The target was a transcriptional regulator, or possibly one domain of it: MPIVNLPEKRYYTIGEVADAFGVNSSLIRFWEKEFNKLNPKKNSNGDRRYTLTDIEYIELIFNLVKKRGFTLEGAKQELSTNHRKLKNKKQLLEKLKGLKAELIDIKEELQK

The starting binder was a nanobody, numbered sequentially along its chain: EVQLVESGGGLVQPGGSLRLSCAASGFIFILSFMSWVRQAPGKGLEWVATISPLLGEIDYVDSVKGRFTISRDNAKKSLYLQMNSLRAEDTAVYYCAKVRYGFFGGTIEYRGQGTLVTVSS

Modelled complex:
């Protein structure tokens, strides 16, 4: 079975994240202190391990704080609201995909 | 080594379309903000569009909104710019760029050699 070129890593270091975003690692550490939902796990040596989900949250913080000029408190409130809305939207999309698949199955059965 | 290789430029009449492509290697593309910038003859660099890595948030300079579409394919490590309804003022060398964000905003960290787009009747 060939392995398709999927994401190379399931975890990234703080240096890799900082370099990819083009920011200093100190900014990412600061955001960890300020945003309690940004809480990456650490390996046995104490090194931070960022999942893609952690990095998505960093991207949300970056957009609000760096690009849109929110205060830290404003960004915390906005992320709480938007995170819930995004989660609900993803759940609805998965339900709609399931319904579409069921309707396709019914259509094929009726055409036998 | 970081490489960004643009292609797809050419000569097109006003109102025409072109699609630019950029092949990226040597950095973690899927986590990087990617941009198109352009340089018209005798002018400085102008930012055109940016797409965020994971959430896919997109920003355009006002002059291209509704005409240009930036997209990315993370599996192919490729960036694209679909340019429709081209105008003479779109004539420029277009660069695929990775941007670094400092305290005072973004700067170009890496860019390719560029691809020339000429819009002329």
């Amino acid at each position: 079975m060939p392995i398709v070129n999927l994401p190379e890593k399931r975890y990234y270091t703080i240096g890799e994240v900082a370099d990819a975003f083009g920011v200093n690692s100190s900014l990412i550490r600061f955001w960890e202190k300020e945003f309690n939902k940004l809480n990456p796990k650490k390996n046995s040596n104490g090194d931070r391990r960022y999942t893609l989900t952690d990095i998505e949250y960093i991207e949300l913080i970056f957009n609000l704080v760096k690009k849109r000029g929110f205060t830290l408190e404003g960004a915390k409130q906005e992320l709480s609201t938007n995170h819930r809305k995004l989660k609900n939207k993803k759940q609805l999309l998965e339900k709609l995909k399931g319904l579409k698949a069921e309707l396709i199955d019914i259509k094929e059965e009726l055409q036998k | 080594e970081v490489q960004l290789v643009e292609s797809g430029g050419g000569l097109v009449q006003p109102g025409g379309s072109l699609r630019l492509s950029c092949a990226a290697s040597g950095f973690i593309f899927i986590l990087s903000f990617m941009s198109w910038v352009r340089q018209a003859p005798g002018k400085g660099l102008e930012w055109v569009a940016t797409i965020s890595p994971l959430l896919g948030e997109i920003d355009y300079v006002d002059s291209v909104k509704g005409r240009f579409t930036i997209s990315r394919d993370n599996a192919k490590k490729s960036l694209y710019l679909q340019m429709n309804s081209l105008r003479a003022e779109d004539t420029a060398v277009y660069y695929c760029a990775k941007v670094r964000y400092g305290f005072f905003g973004g700067t170009i960290e890496y860019r390719g050699q560029g691809t020339l787009v000429t819009v002329s009747s």

All structures and effects on binding described here came from computed models of the complex, not from measurements.

## Round 1: Phe33 and Lys98

The binder received tryptophan in place of Phe33 in CDR1 and glycine in place of Lys98 in CDR3, and the modelled interaction got weaker. Neither design could be placed reliably on the target, so contacts offered no explanation. The starting nanobody remained the template, the best design so far.

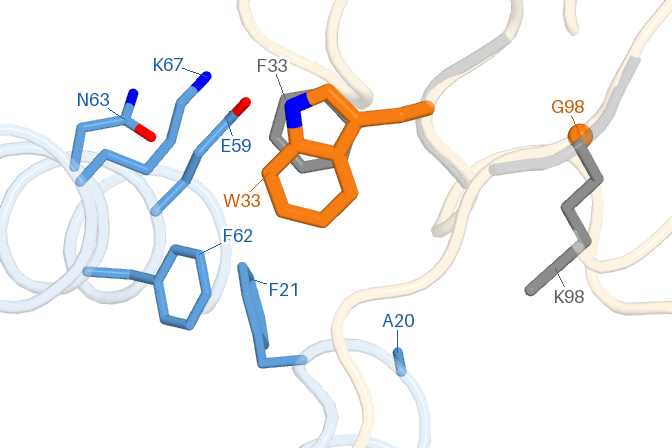
Tryptophan in place of Phe33 and glycine in place of Lys98 near target Phe21, Glu59 and Phe62, overlaid on the new pose, with old side chains gray, new ones orange and target residues blue. Only one of the repeated predictions is pictured each time, with dashes for its possible hydrogen bonds; the discussion ignores those that don't recur across predictions.

## Round 2: Tyr101

Glutamine in place of Tyr101 in CDR3 left the modelled interaction about the same. Trading the aromatic ring for a polar amide did not resolve the uncertain placement, and the template was kept.

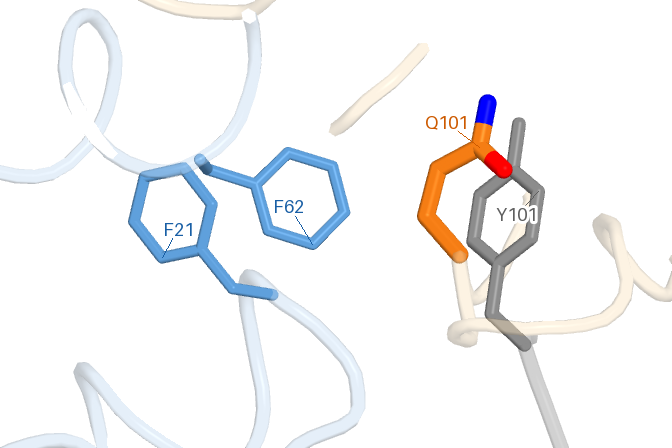
Glutamine in place of Tyr101, overlaid on the new pose, with target Phe21 and Phe62.

## Round 3: Arg100

With threonine in place of Arg100 in CDR3, the modelled interaction was essentially unchanged. The short, uncharged side chain only grazed target Phe21 and Gly22, and was not adopted.

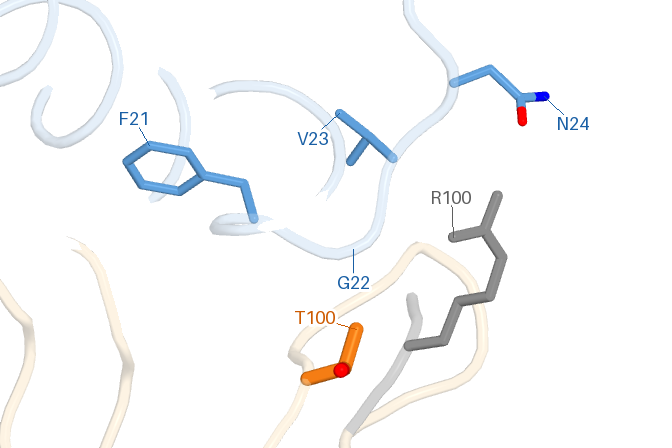
Threonine in place of Arg100, with target Phe21 and Gly22.

## Round 4: Leu54 and Lys98

Phenylalanine in place of both Leu54 in CDR2 and Lys98 in CDR3 weakened the modelled interaction. There was no trustworthy pose to show what either ring did, and both mutations were dropped.

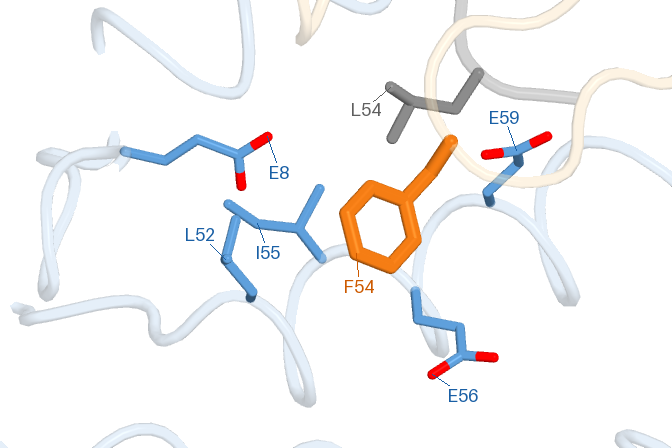
Phenylalanine in place of Leu54, with target Leu52, Ile55 and Glu56.

## Round 5: Pro53

Methionine in place of Pro53 in CDR2 made the modelled interaction stronger. The binder now had a credible pose, with Met53 against target Ala20, Phe21 and Glu59, and its backbone hydrogen-bonded to that glutamate. Proline has no backbone NH to donate, so the mutation may have supplied both a donor for the carboxylate and a flexible side chain for the hydrophobic patch. This variant became the template.

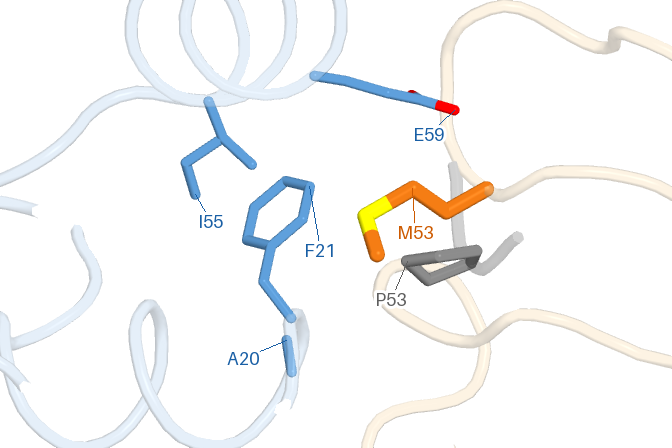
Methionine in place of Pro53, with target Ala20, Phe21 and Glu59.

## Round 6: Ile28 and Tyr101

Asparagine in place of Ile28 in CDR1, together with isoleucine in place of Tyr101 in CDR3, made the modelled interaction much weaker. In the template, Ile28 lay against target Tyr12 and Glu16, and Tyr101 against target Phe62. The variant had no dependable pose and was discarded. Lost packing at either site could have been responsible.

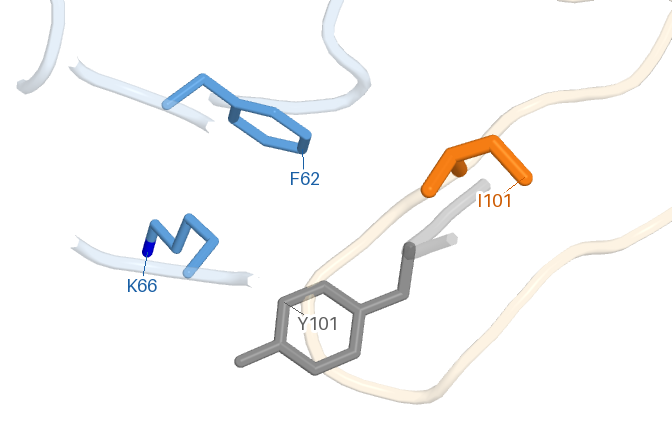
Isoleucine in place of Tyr101, with target Phe62 and Lys66.

## Round 7: Phe103 and Phe104

CDR3 took leucine in place of Phe103 and serine in place of Phe104, and the modelled interaction strengthened. Where Phe103 had rested on target Lys66, Leu103 met target Lys67, whose long hydrocarbon stem can suit an aliphatic partner. Binder position 104 made no consistent contact before or after. Both mutations were carried forward, their separate effects unknown.

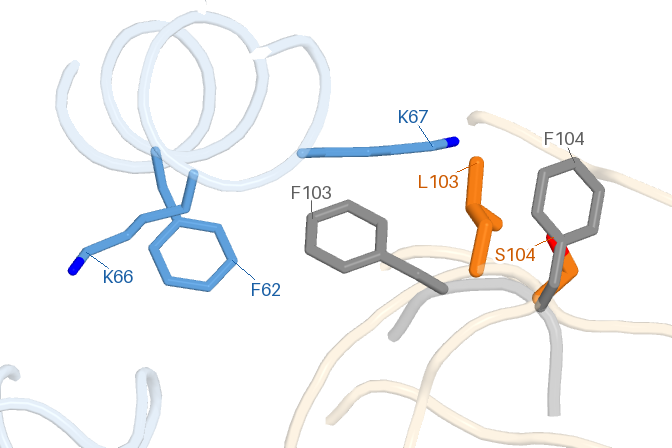
Leucine and serine in place of Phe103 and Phe104, with target Lys66 and Lys67.

## Round 8: Leu55

Isoleucine in place of Leu55 in CDR2 gave a stronger modelled interaction. It kept the backbone hydrogen bond to target Glu59 and the packing against target Glu59 and Leu60, while also reaching target Asn63. Binder Glu57 gained a salt bridge to target Lys67, although binder Ser52 lost its hydrogen bond to target Glu59 and binder Leu54 left target Leu52. Isoleucine branches closer to the backbone, which may have settled the loop differently along the target helix. Ile55 joined the template.

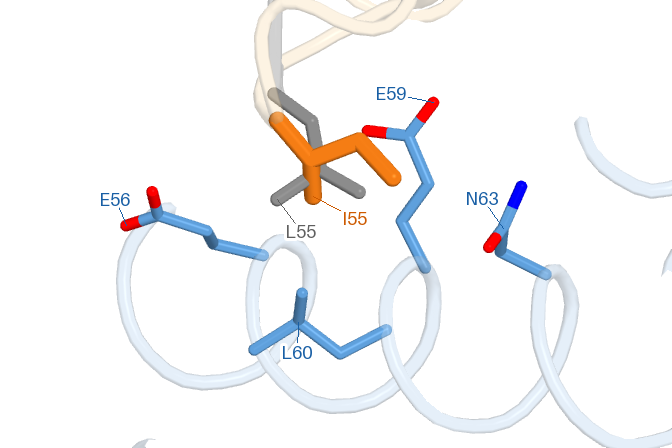
Isoleucine in place of Leu55, with target Glu59, Leu60 and Asn63.

## Round 9: Gly102

With serine in place of Gly102 in CDR3, the modelled interaction weakened. Neither residue touched the target consistently, yet binder Ile28 lost contact with target Tyr12, and binder Asp59 lost its salt bridge to target Lys67. Glycine, which was retained, may permit a loop shape that serine disfavors.

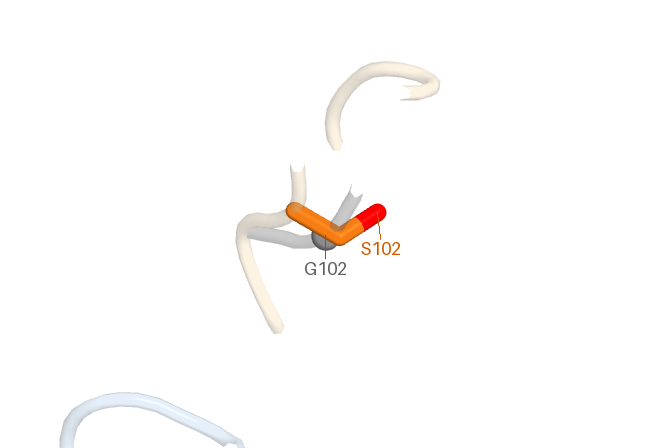
Serine in place of Gly102, overlaid on the new pose, with no target residue close enough to draw.

## Round 10: Leu31

Tyrosine in place of Leu31 in CDR1 sharply weakened the modelled interaction. Leucine had nestled among target Tyr12, Ala20 and Ile55, whereas the variant could not be positioned reliably. That hydrophobic site was probably too tight for a larger ring with a polar tip, and leucine stayed.

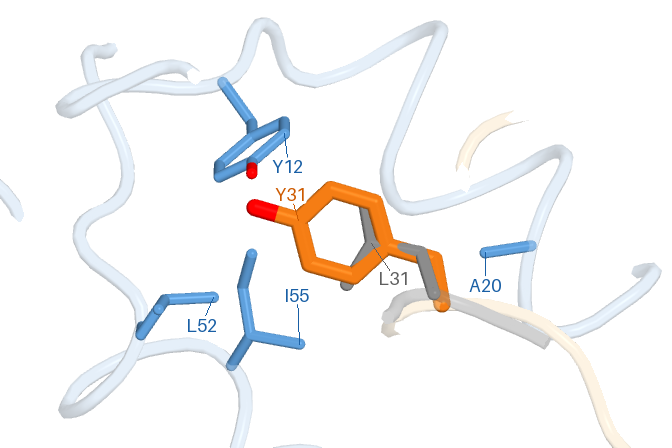
Tyrosine in place of Leu31, overlaid on the earlier pose, with target Tyr12, Ala20 and Ile55.

## Round 11: Phe33

Tryptophan in place of Phe33, this time alone, made little difference to the modelled interaction. Either ring packed against target Phe21 and Phe62. Tryptophan added a hydrogen bond to target Glu59, but the binder shifted and its Asp59 lost the salt bridge to target Lys67. Gain and loss may have cancelled, and the template kept phenylalanine.

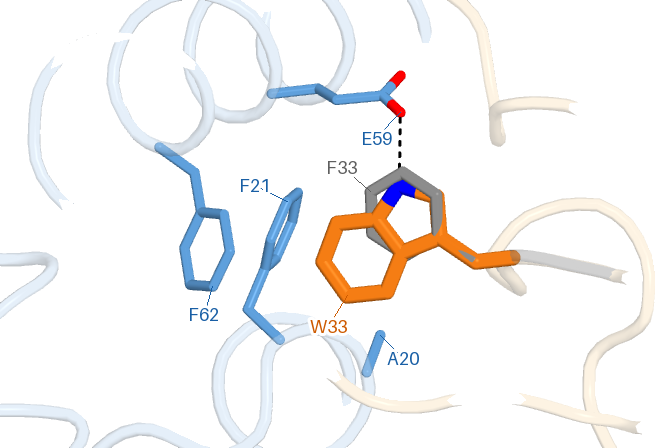
Tryptophan in place of Phe33, overlaid on the new pose, with target Phe21, Glu59 and Phe62.

## Round 12: Phe33 and Ile55

When the binder had valine in place of Phe33 and leucine in place of Ile55, the modelled interaction got weaker. The small valine made no lasting contact where the ring had met target Phe21 and Phe62. Leu55 traded target Asn63 for Glu56, and binder Leu54 regained target Leu52, but binder Glu57 and Asp59 lost their salt bridges to target Lys67. Either mutation could have contributed, and neither was kept.

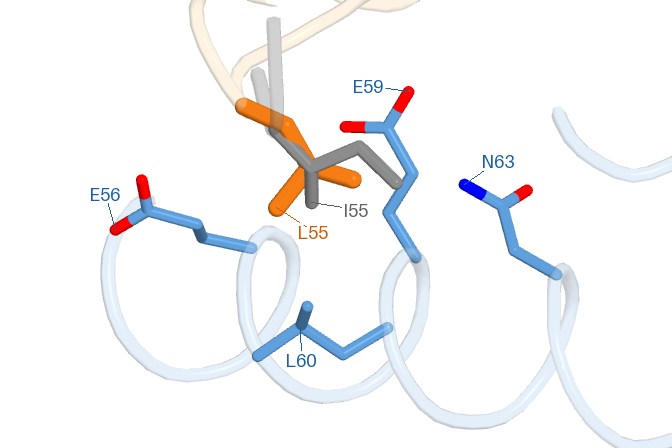
Leucine in place of binder Ile55, with target Glu56, Glu59, Leu60 and Asn63.

## Round 13: Met53 and Arg100

Tyrosine in place of Met53 and glutamine in place of Arg100 left the binder's modelled interaction far weaker. Met53 had fitted against target Ala20, Phe21 and Glu59, and Arg100 against target Gly22, but no convincing pose survived. A rigid ring may have crowded methionine's site, though its effect was not isolated. The template stood.

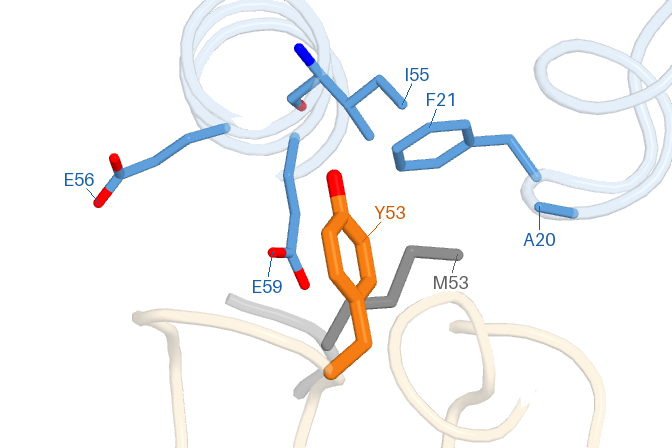
Tyrosine in place of Met53, overlaid on the earlier pose, with target Ala20, Phe21 and Glu59.

## Round 14: Arg100 and Tyr101

With tyrosine in place of Arg100 and glutamine in place of Tyr101 in CDR3, the modelled interaction grew stronger. Tyr100 kept arginine's contact with target Gly22, added packing against target Phe21 and hydrogen-bonded to the backbone of target Asp19, a plausible fit for a ring bearing a hydroxyl. Gln101 gave up target Phe62 but stayed against Lys67. The pose shifted, and binder Leu103 gained a backbone-to-backbone hydrogen bond with target Lys66. The gain belonged to the pair, and both mutations entered the template.

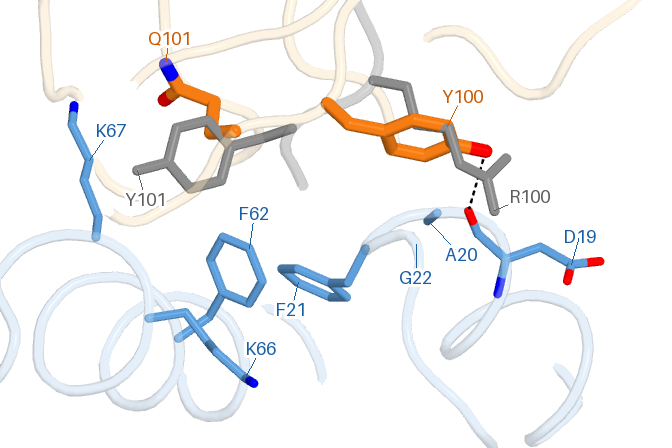
Tyrosine and glutamine in place of Arg100 and Tyr101, with target Asp19, Phe21, Gly22 and Lys67.

## Round 15: Ile55

Leucine in place of binder Ile55, now alone, weakened the modelled interaction. Contacts with target Glu59 and Leu60 survived, but the pose moved, packing against target Asn63 disappeared, and binder Glu57 lost its salt bridge to target Lys67. As in round 8, side-chain shape appeared to matter even between isomers. Isoleucine was retained.

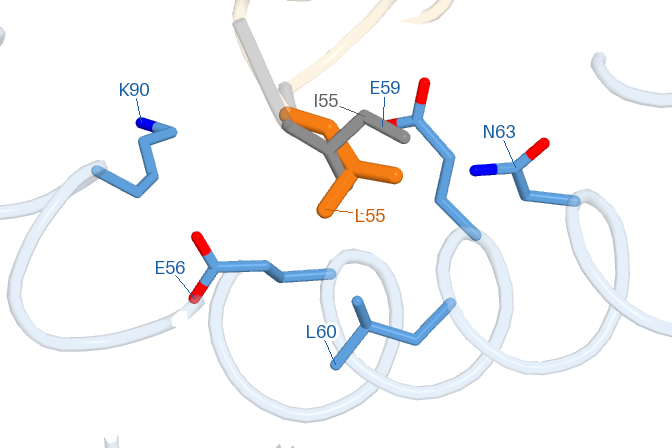
Leucine in place of binder Ile55, overlaid on the new pose, with target Glu59, Leu60 and Asn63.

## Round 16: Ile55 and Glu57

CDR2 received leucine in place of Ile55 and aspartate in place of Glu57, giving a weaker modelled interaction. Leucine again missed target Asn63. Glu57 had hydrogen-bonded to that asparagine and formed a salt bridge with target Lys67, whereas the shorter aspartate merely brushed the asparagine. Since leucine alone was unfavorable, aspartate's share was uncertain. Both were dropped.

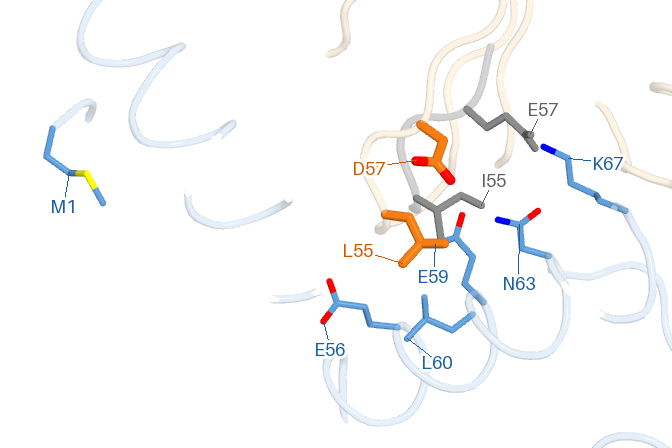
Leucine and aspartate in place of binder Ile55 and Glu57, with target Glu59, Asn63 and Lys67.

## Round 17: Phe33 and Glu57

Methionine in place of Phe33 and tyrosine in place of Glu57 greatly weakened the binder's modelled interaction. Packing against target Phe21, Glu59 and Phe62 gave way to a glancing contact between Met33 and target Lys67, while the uncharged Tyr57 only skimmed target Asn63. As the binder moved, its Asp59 lost the salt bridge to target Lys67, its Tyr100 left target Phe21, and its Leu103 lost the hydrogen bond to target Lys66. Removing aromatic and charged anchors together probably unseated it, and the variant was discarded.

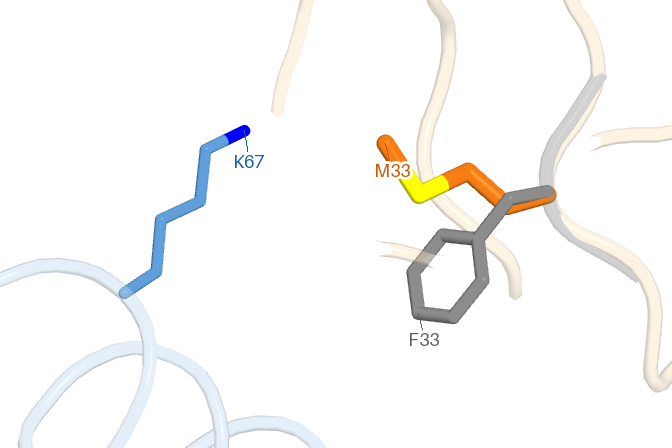
Methionine in place of Phe33, overlaid on the new pose, with target Lys67.

## Round 18: Phe33

Threonine in place of binder Phe33 produced a weaker modelled interaction. It scarcely reached target Glu59 and lost the ring's packing against target Phe21 and Phe62. In the altered pose, binder Leu54 regained target Leu52, but binder Ile55 left target Asn63 and the salt bridges to target Lys67 broke. A small polar residue apparently could not fill this aromatic site, so the template was unchanged.

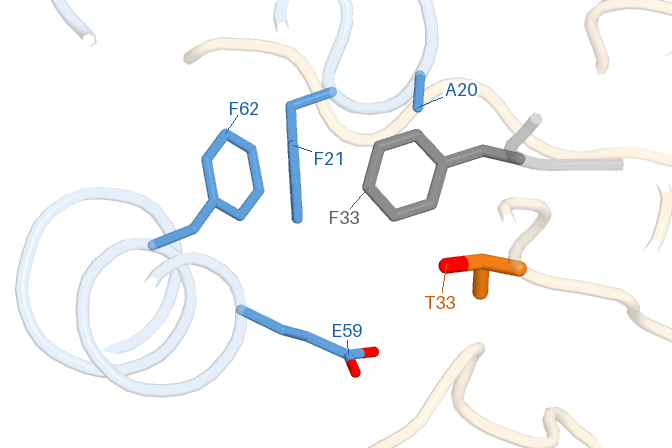
Threonine in place of Phe33, with target Phe21, Glu59 and Phe62.

## The resulting design

The best design overall came from round 14: EVQLVESGGGLVQPGGSLRLSCAASGFIFILSFMSWVRQAPGKGLEWVATISMLIGEIDYVDSVKGRFTISRDNAKKSLYLQMNSLRAEDTAVYYCAKVYQGLSGGTIEYRGQGTLVTVSS

It differed from the start by Met53, Ile55, Tyr100, Gln101, Leu103 and Ser104. Its modelled interaction was far stronger, and its interface was predicted with confidence.

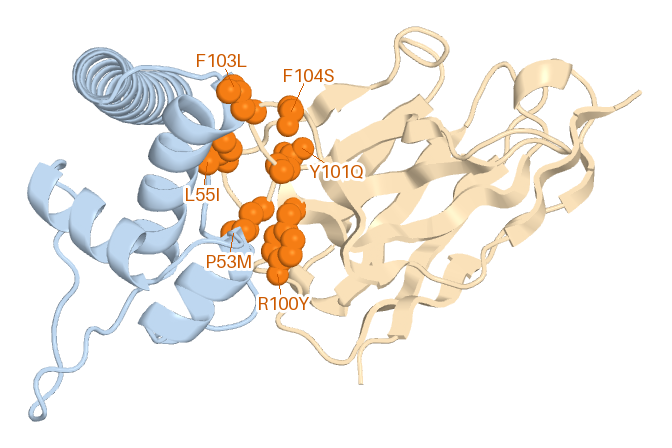
The final complex, with the target pale blue, the binder pale orange and mutated side chains as orange spheres.

Against the surface around target Tyr12, Ala20, Phe21 and Phe62, the predictions favored closely fitting hydrophobic binder residues: Ile28, Leu31, an aromatic ring at 33 and flexible Met53. Target Glu59 anchored the backbone of binder positions 53 to 55, which argued against proline at 53.

Farther along that helix, the models preferred binder Ile55 against target Leu60 and Asn63, with acidic binder residues Glu57 and Asp59 reaching target Lys67. In CDR3, they favored a combination in which Tyr100 offered a ring and a hydrogen bond, while Gln101 and Leu103 lay against that same lysine.

The binder changes to avoid, by these predictions, were tyrosine at 31, small side chains at 33, leucine at 55 and serine at 102. Tyrosine at 53 and replacements for Ile28 or Glu57 also looked risky, although they were tried only alongside other mutations.